Engineer: An arginine on one of the target's strands meets the backbone of a nanobody's CDR1. The target is a GTP cyclohydrolase 1 type 2 homolog from Thermodesulfobacteriales.

Target sequence: MEIAVEDICQWVEEWAPAGWAEEWDNVGLQFGSLRAPVRHLGLALELTPAVAKWVREEKIDCLLTHHPVFFRPLKRLSAEDPWEALILGLIREGVTVVSYHTNLDVAPGGVTEALGKGLGLRMGEPLRPRKEDPRVGLGRLAEVPEPLSLAELAERLARLVKAPVFLVGEGELRLRRVALCAGSGMDLLPEVLQNQAQAFITGDVKHHAARVAEVSGVALVVSDHYALEEYFWQKLARKIAQEFPAIRVSYFRGKGPFQQILPKEA

Starting nanobody: QVQLQESGGGLVQAGGSLRLSCAASAATSSFNYEGWYRQAPGKERAAAAAAFLTGNTYAADSVKGRFTISRDNAKNTVYLQMNSLKPEDTAVYYCAADEGGDYDADYWGQGTQVTVSS

The two are predicted to dock like this:
């Protein structure tokens, strides 16, 4: 049985249609061919020089990323631009690249919902649901099934995503209802307030936005954007391997661009 | 592995009422989501009403104020009370539920026909 890139795409789009992506987004084929055969599928959160090197060394036929390669139309691809040269290299090697981004963020069983389940939460509805299907949308409300403090939730997140976590709020606050948005979710703060969530788990929080949440009585549990999204991407690799046993599936374990440096104690 | 069974459909005159039931083979208190979808002839299946574990409910604009979802956890049953029915409410109604599994968590009933005559 020969698997083509389009077979994998069809499987993803059955449960997370491309049409669920935000209007500004660019999901689906980035470059290559949907008809290309796939013997070795690679998953990575995003394309980087390290990922491109890995793709070539492992002889990966198709790369599936969460973050699109192209967000804006290109007028040219030039070998003089280091980023464009990296793309040109992959094209010359015959690699197909596909991305699924905000359609997976909004989907039931997608990026944010998986994060909440991994934290042991009971998952509710999206913070910003689609009009036609209330299970689809940005962010998630969640209920805490057992007594849990803000500090304990933060510790769970740190262990789950293996990244530092920052708190805004009182560590002893007992939680019943929380909200989540993996990646960058602070523009959902109005919906967090409207739904009376006590804490919001997200990334990419600017200082002023953190102060607004604090004054509004909403605690924050903040971690790295990459780490928050990678949790789901690892699970997706395993699921695709189960669904398509005829192909080899490999996962690139990477890091986000930030690294933490703490001063040493005297 | 949860099985859902709808009942209560049928033929009713415009302005009438029906109550749909959805019996579950597992405790409904364990569900994160329970809802009713409908598919009219030549149309795509769309959500009509739903209840979430948070206590929040959803109703499509076309049915707001007329349809009410409720739950009897002792009987593992979800109800859809449909009042002031209109011919455009004619559809096959499906019960759906989610226990919070990955990607493929939804359980669906077989559907029950509701026909509203003018």
């Amino acid at each position: 049985m020969e698997i083509a890139v389009e077979d994998i795409c069809q499987w993803v789009e059955e449960w997370a249609p491309a049409g669920w992506a935000e209007e500004w987004d660019n999901v689906g084929l980035q470059f290559g061919s949907l008809r290309a055969p796939v013997r070795h599928l690679g998953l990575a959160l995003e394309l980087t020089p390290a990922v491109a090197k890995w793709v070539r060394e492992e002889k990966i036929d198709c790369l599936l990323t969460h973050h699109p390669v192209f967000f804006r139309p290109l007028k040219r691809l030039s070998a003089e631009d280091p980023w464009e040269a990296l793309i040109l290299g992959l094209i010359r090697e015959g690699v197909t690249v596909v991305s699924y981004h905000t359609n997976l963020d909004v989907a039931p069983g997608g990026v944010t919902e998986a994060l909440g389940k991994g934290l042991g939460l009971r998952m509710g509805e999206p913070l910003r649901p689609r009009k036609e299907d209330p299970r689809v949308g940005l962010g998630r409300l969640a209920e805490v099934p057992e007594p849990l403090s803000l500090a304990e939730l933060a510790e769970r997140l740190a262990r789950l995503v293996k990244a530092p976590v920052f708190l805004v709020g009182e560590g002893e606050l007992r939680l019943r209802r929380v909200a989540l948005c993996a990646g960058s979710g602070m523009d959902l703060l109005p919906e967090v307030l409207q739904n009376q969530a006590q804490a919001f788990i997200t990334g990419d929080v600017k200082h002023h936005a953190a102060r607004v949440a604090e004054v509004s009585g909403v605690a924050l549990v903040v971690s790295d954007h990459y780490a928050l999204e990678e949790y789901f991407w690892q699970k997706l690799a395993r699921k695709i391997a189960q669904e398509f046993p005829a192909i080899r599936v490999s996962y690139f374990r990477g890091k986000g661009p930030f690294q933490q440096i703490l001063p040493k104690e005297a | 592995q949860v099985q859902l069974q709808e009942s209560g459909g049928g033929l009713v005159q415009a302005g009438g009422s029906l109550r749909l039931s959805c019996a579950a083979s597992a405790a409904t208190s364990s569900f994160n989501y329970e809802g009713w979808y409908r598919q009219a002839p030549g149309k795509e299946r769309a959500a009509a009403a739903a209840a979430f574990l948070t206590g929040n409910t959803y109703a499509a604009d076309s049915v707001k104020g007329r349809f009410t979802i409720s739950r009897d956890n002792a009987k593992n049953t979800v109800y859809l009370q449909m009042n002031s029915l209109k011919p455009e409410d004619t559809a096959v109604y499906y019960c759906a539920a989610d226990e919070g599994g990955d990607y493929d968590a939804d359980y669906w009933g077989q559907g029950t026909q509701v026909t509203v005559s003018s």

What surrounds that arginine?

Analyst: Numbering sequentially along each chain, with no antibody scheme, it is the target's R122. The binder's CDR2 lies against the same strand, through to E125. The site also includes a target loop bearing P134 and R135, and helices that face CDR3. Every structure and effect on binding here is predicted by computation rather than measured.

Engineer: With the starting nanobody as the parent sequence, what does L53Q+N56H do?

Analyst: It is a far poorer predicted binder. In CDR2, L53 rests against target R122, M123, G124 and E143, while N56 hydrogen-bonds to target E125. The variant has no reliable pose, and either replacement could be responsible.

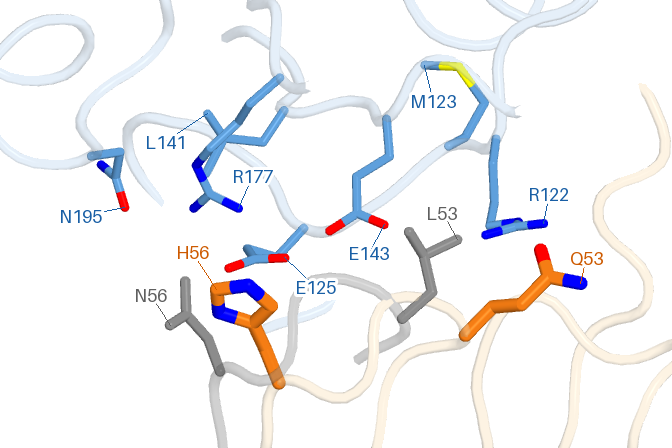
L53Q+N56H near target R122, E125 and E143, with old side chains gray, new ones orange and target residues blue. Only one of the repeated predictions is pictured each time, with dashes for its possible hydrogen bonds; the description keeps to bonds found in a majority of the models.

Engineer: What about Y33L+F52M+D102T?

Analyst: This too is a far poorer predicted binder, with no dependable placement. It removes the Y33 ring from target R135, the F52 ring from target E125 and P134, and the charge that pairs D102 with target K235. Their costs cannot be separated.

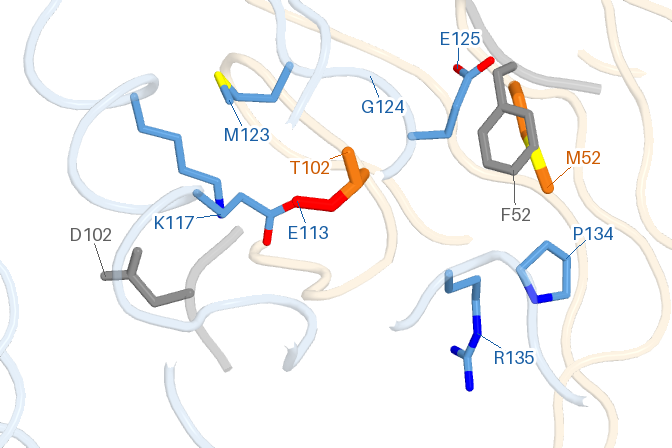
F52M+D102T with target E125, P134 and R135.

Engineer: And S29Y+Y58V+Y103F?

Analyst: Again the design is a far poorer predicted binder. In the parent sequence, the S29 backbone bonds to target R122, Y58 touches target P134 and bonds to the K131 backbone, and Y103 lies against target G109, F232 and K239. Where the new side chains sit is uncertain, so none can be singled out.

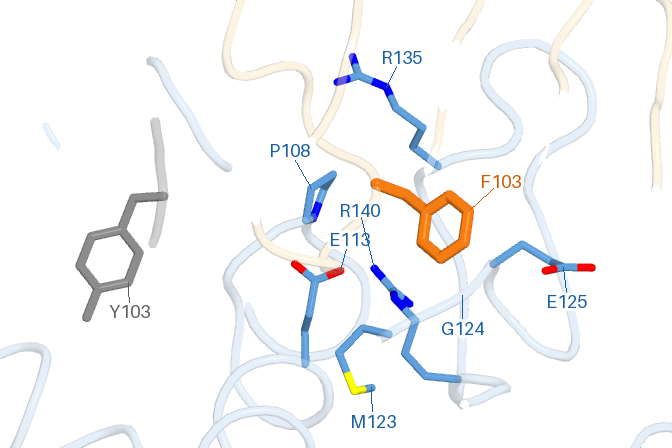
Y103F, with the variant laid onto the earlier pose, shown with target P108, E113 and R135.

Engineer: How does Y33L+L53G fare?

Analyst: It makes a far poorer predicted binder that finds no convincing pose. Glycine leaves no side chain against the target's R122 strand, and leucine offers R135 no flat ring. Either loss might matter.

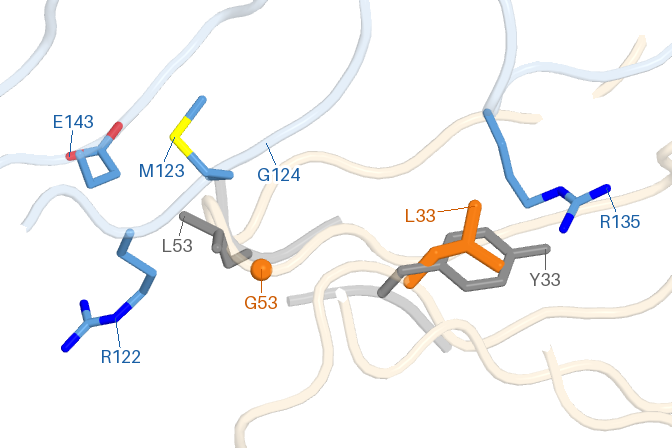
Y33L+L53G beside target R122, R135 and E143.

Engineer: What happens with G100T+D104S in CDR3?

Analyst: The design is a comparable predicted binder, and the parent sequence stays. Glycine and threonine alike only graze target K117, and serine gives up the faint touch of D104 on target K239. Backbone bonds from binder S30 and G101 disappear, but so does the close approach of binder D98 to the like-charged target E113. These shifts may offset each other.

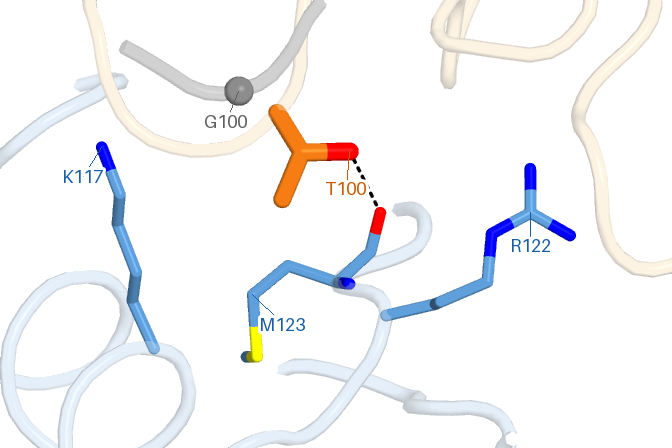
G100T with target K117, R122 and M123.

Engineer: What does F52Y do alone?

Analyst: It gives a far poorer predicted binder, lacking a trustworthy pose. F52 sits against target E125 and P134, and tyrosine adds only a hydroxyl. Perhaps there is no room or bonding partner for a polar group at the ring's tip.

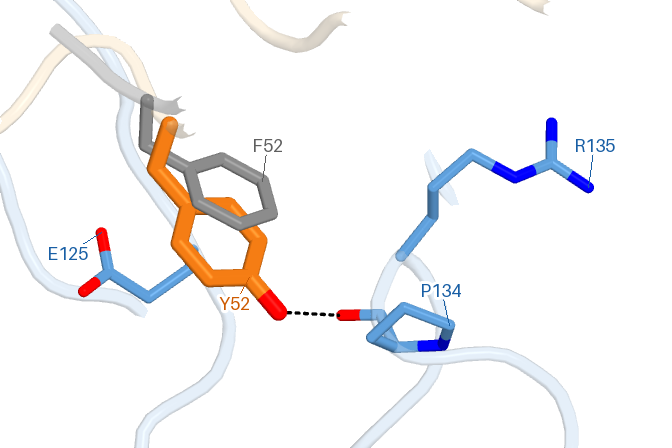
F52Y next to target E125, P134 and R135.

Engineer: And its neighbor, with L53V?

Analyst: That is a better predicted binder and becomes the parent sequence. Valine keeps the contact with target R122 but covers less of the strand than leucine. Binder F52 and D98 now reach target R135, the latter through a salt bridge, while S30 and Y37 lose hydrogen bonds. The shorter side chain may let the nanobody settle more favorably.

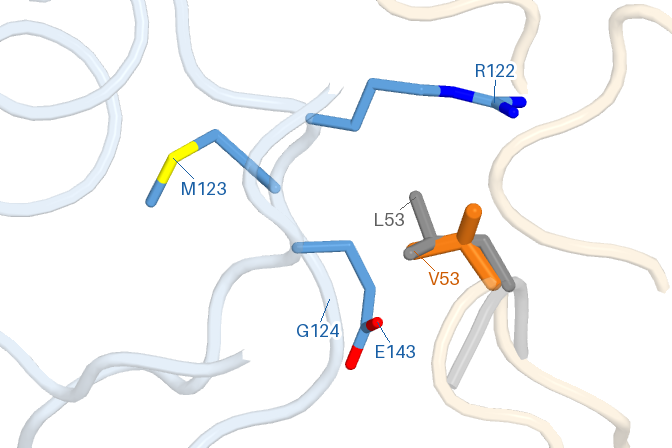
L53V against target R122, M123, G124 and E143.

Engineer: On that background, what about F52H?

Analyst: The result is a far poorer predicted binder whose position is unresolved. Histidine puts a smaller, polar ring where phenylalanine contacts target E125, P134 and R135. Together with F52Y, this suggests the spot needs a broad, mostly nonpolar face.

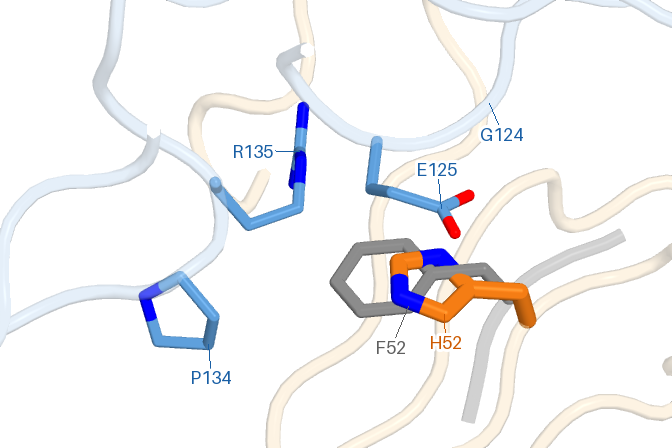
F52H, with the variant laid onto the earlier pose, near target G124, E125, P134 and R135.

Engineer: How does N32D+Y103N compare?

Analyst: It is a better predicted binder, and both replacements carry forward. In CDR1, N32 hydrogen-bonds to target R122, whereas D32 lies against it, forms a salt bridge and also bonds to the target's M123 backbone. N103 abandons tyrosine's contacts with target G109, F232 and K239 and merely brushes K117, which trades its bond to binder G101 for a salt bridge with D98. The new charge pairs plausibly help, though neither replacement is isolated.

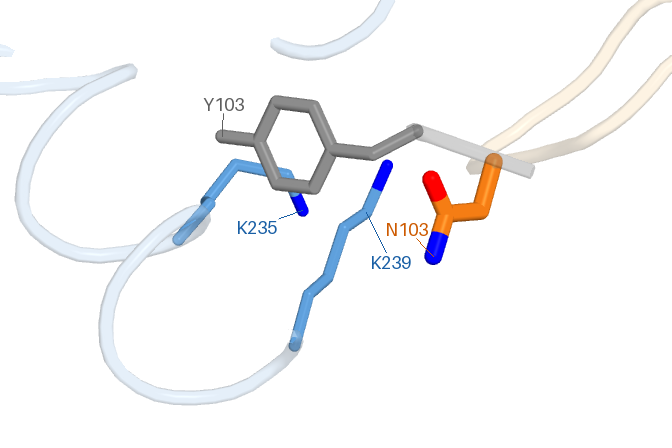
Y103N, with the old binder laid onto the new pose, shown with target K235 and K239.

Engineer: What comes of D32N+F52W?

Analyst: It is about as good a predicted binder, so the parent sequence is unchanged. N32 still bonds to target R122 but loses the salt bridge and the M123 bond. W52 covers target G124, E125 and P134, though not R135. Tryptophan thus seems tolerated, and it could be compensating for the lost charge.

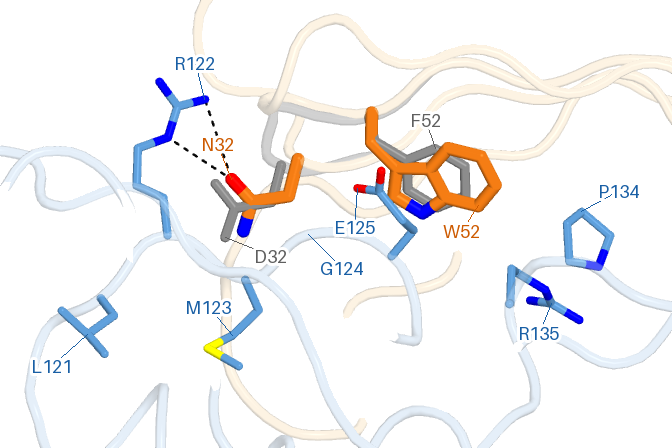
D32N+F52W with target R122, M123, E125 and P134.

Engineer: And F31G?

Analyst: That design is a poorer predicted binder. Glycine keeps the backbone bond to target R122, yet binder S29 loses its own, and D98 loses its salt bridge to target K117. Phenylalanine may help hold CDR1 in shape, whereas glycine lets it flex.

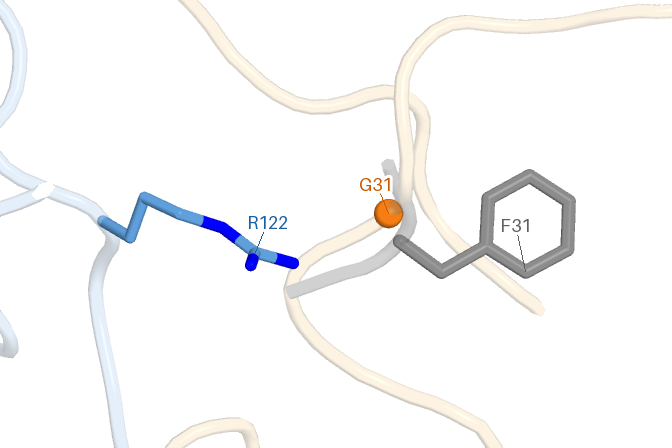
F31G beside target R122.

Engineer: What about S30Y+D32Q+D106Y?

Analyst: Here we have a far poorer predicted binder. Y30 leans on target R122 in place of a backbone bond, Q32 gives up the salt bridge and bonds to target E113, and Y106 swaps a salt bridge with target R135 for packing and a hydrogen bond. Binder S29 and F31 also release R122, so a disrupted CDR1 is a likely explanation.

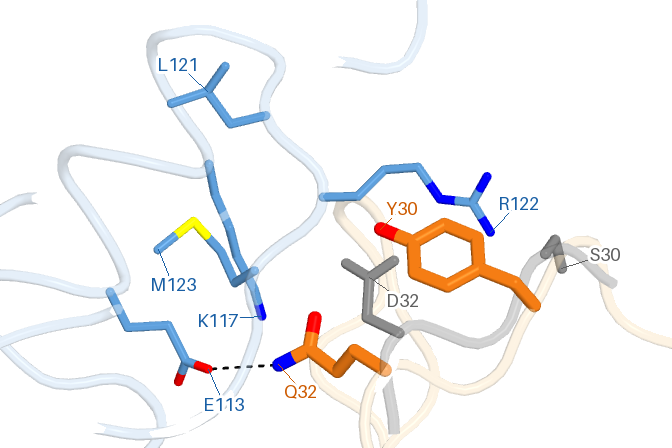
S30Y+D32Q near target E113, R122 and M123.

Engineer: How does D32W+V53D turn out?

Analyst: It is a far poorer predicted binder, and no credible pose emerges. Tryptophan brings bulk where D32 pairs with target R122, and aspartate brings negative charge where V53 touches the acidic target E143. Both are plausible liabilities.

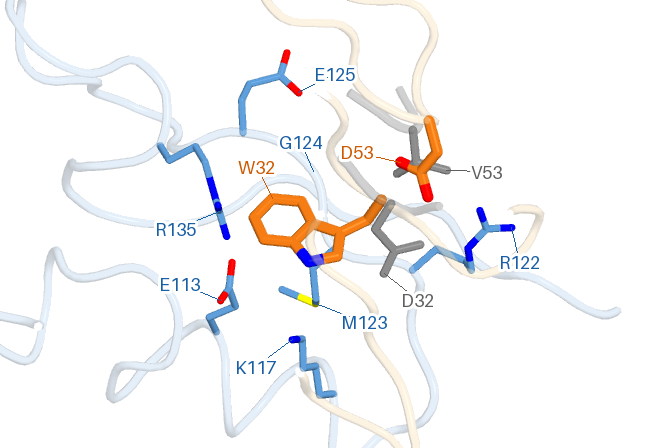
D32W+V53D, with the variant laid onto the earlier pose, near target R122, M123 and E125.

Engineer: What does F52W+N103F+D106L give?

Analyst: A better predicted binder, which becomes the parent sequence. W52 keeps phenylalanine's contacts with target G124, E125, P134 and R135. Unlike the barely engaged N103, F103 nestles against target W15, F232, L236 and K239, a largely hydrophobic helical patch suited to an aromatic ring. L106 rests on target R135 instead of forming a salt bridge, while binder D98 still pairs with that arginine. Filling the patch is an appealing explanation, but the gain belongs to the combination, and F103 also appears in an earlier, far poorer design.

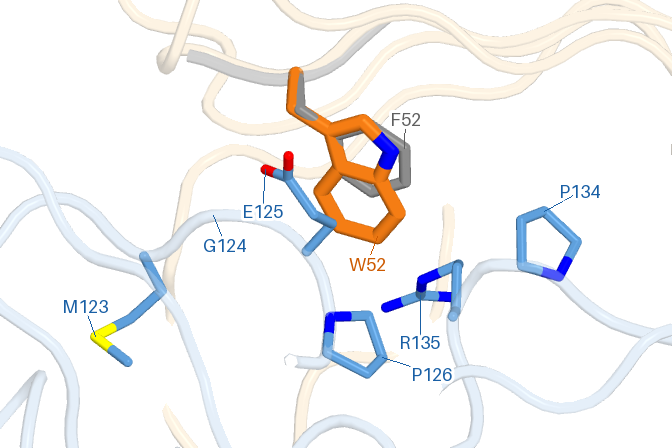
F52W against target G124, E125, P134 and R135.

Engineer: And S29N+D104F+L106I?

Analyst: This is a poorer predicted binder. N29 loses serine's backbone bond to target R122. F104 gains packing on target W11, W15 and K239 where aspartate hardly engages, and I106 touches target R135 as leucine does. The added hydrophobic contact may not make up for a looser CDR1.

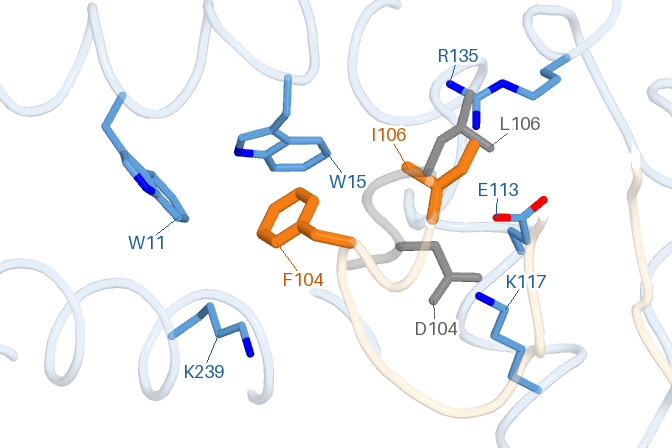
D104F+L106I with target W11, W15, R135 and K239.

Engineer: What about W52R+D98Q?

Analyst: That yields a far poorer predicted binder with no settled pose. Arginine replaces the ring beside target R135 with a like charge. Glutamine removes the D98 salt bridge to the same residue, though it should ease repulsion from target E113. Both replacements could weaken the hold on that loop.

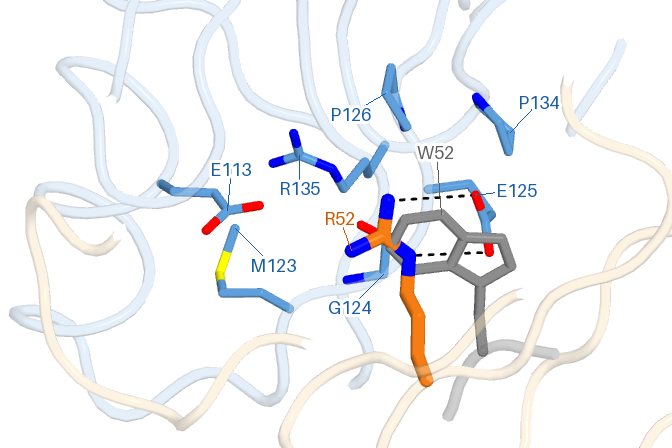
W52R near target E125, P134 and R135.

Engineer: How does Y33E+T54S do?

Analyst: It is a poorer predicted binder. E33 keeps tyrosine's contact with target R135 and adds a salt bridge. S54 retains the hydrogen bonds to target E125 and R177 but loses threonine's packing on E125 and E143. Losing the methyl group or the ring may outweigh the new charge pair.

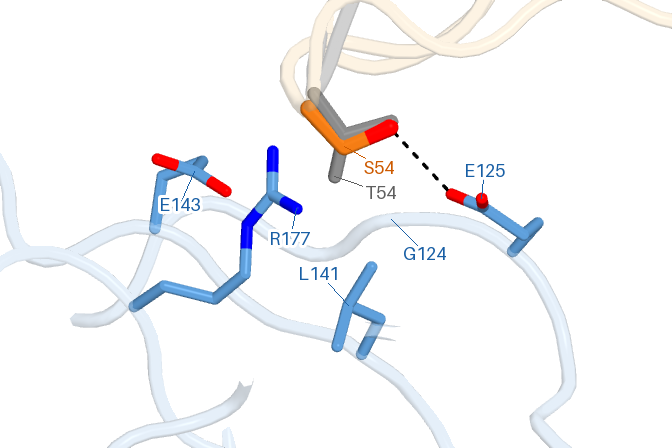
T54S with target E125, E143 and R177.

Engineer: Which design is best overall?

Analyst: The one carrying N32D+F52W+L53V+Y103F+D106L relative to the start. It is a far better predicted binder than the starting nanobody, with a confidently modelled interface.

Its sequence is: QVQLQESGGGLVQAGGSLRLSCAASAATSSFDYEGWYRQAPGKERAAAAAAWVTGNTYAADSVKGRFTISRDNAKNTVYLQMNSLKPEDTAVYYCAADEGGDFDALYWGQGTQVTVSS

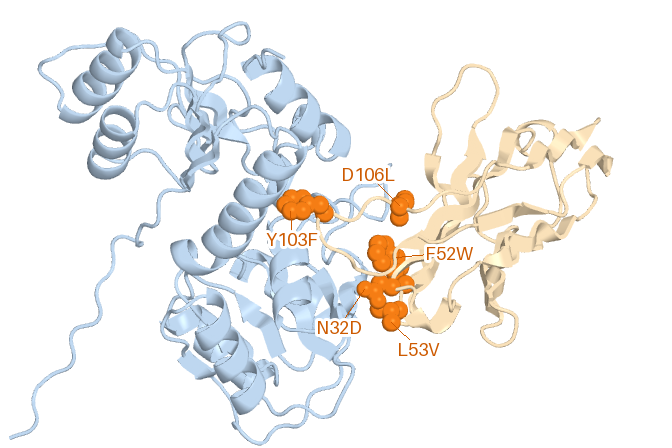
The whole final complex, with the target pale blue, the binder pale orange and side chains that differ from the start as orange spheres.

Engineer: So what does this target want from a binder?

Analyst: The predictions favor a CDR1 that presents the S29 and F31 backbones to target R122, with D32 supplying the opposite charge. In CDR2 they favor phenylalanine or tryptophan at 52, between target E125 and P134, a compact valine at 53, and T54 and N56 bonding to E125. Around target R135, the best design uses Y33 and L106 for packing and D98 for charge. Its D102 pairs with target K235, and F103 covers the W15, F232 and L236 patch. Many of these preferences rest on combined replacements or on contacts alone.

The clearest things to avoid are tyrosine or histidine at binder position 52 and glycine at 31. Less certainly, the predictions disfavor a polar or missing side chain at 53, loss of the ring at 33, and replacements that pull CDR1 away from target R122.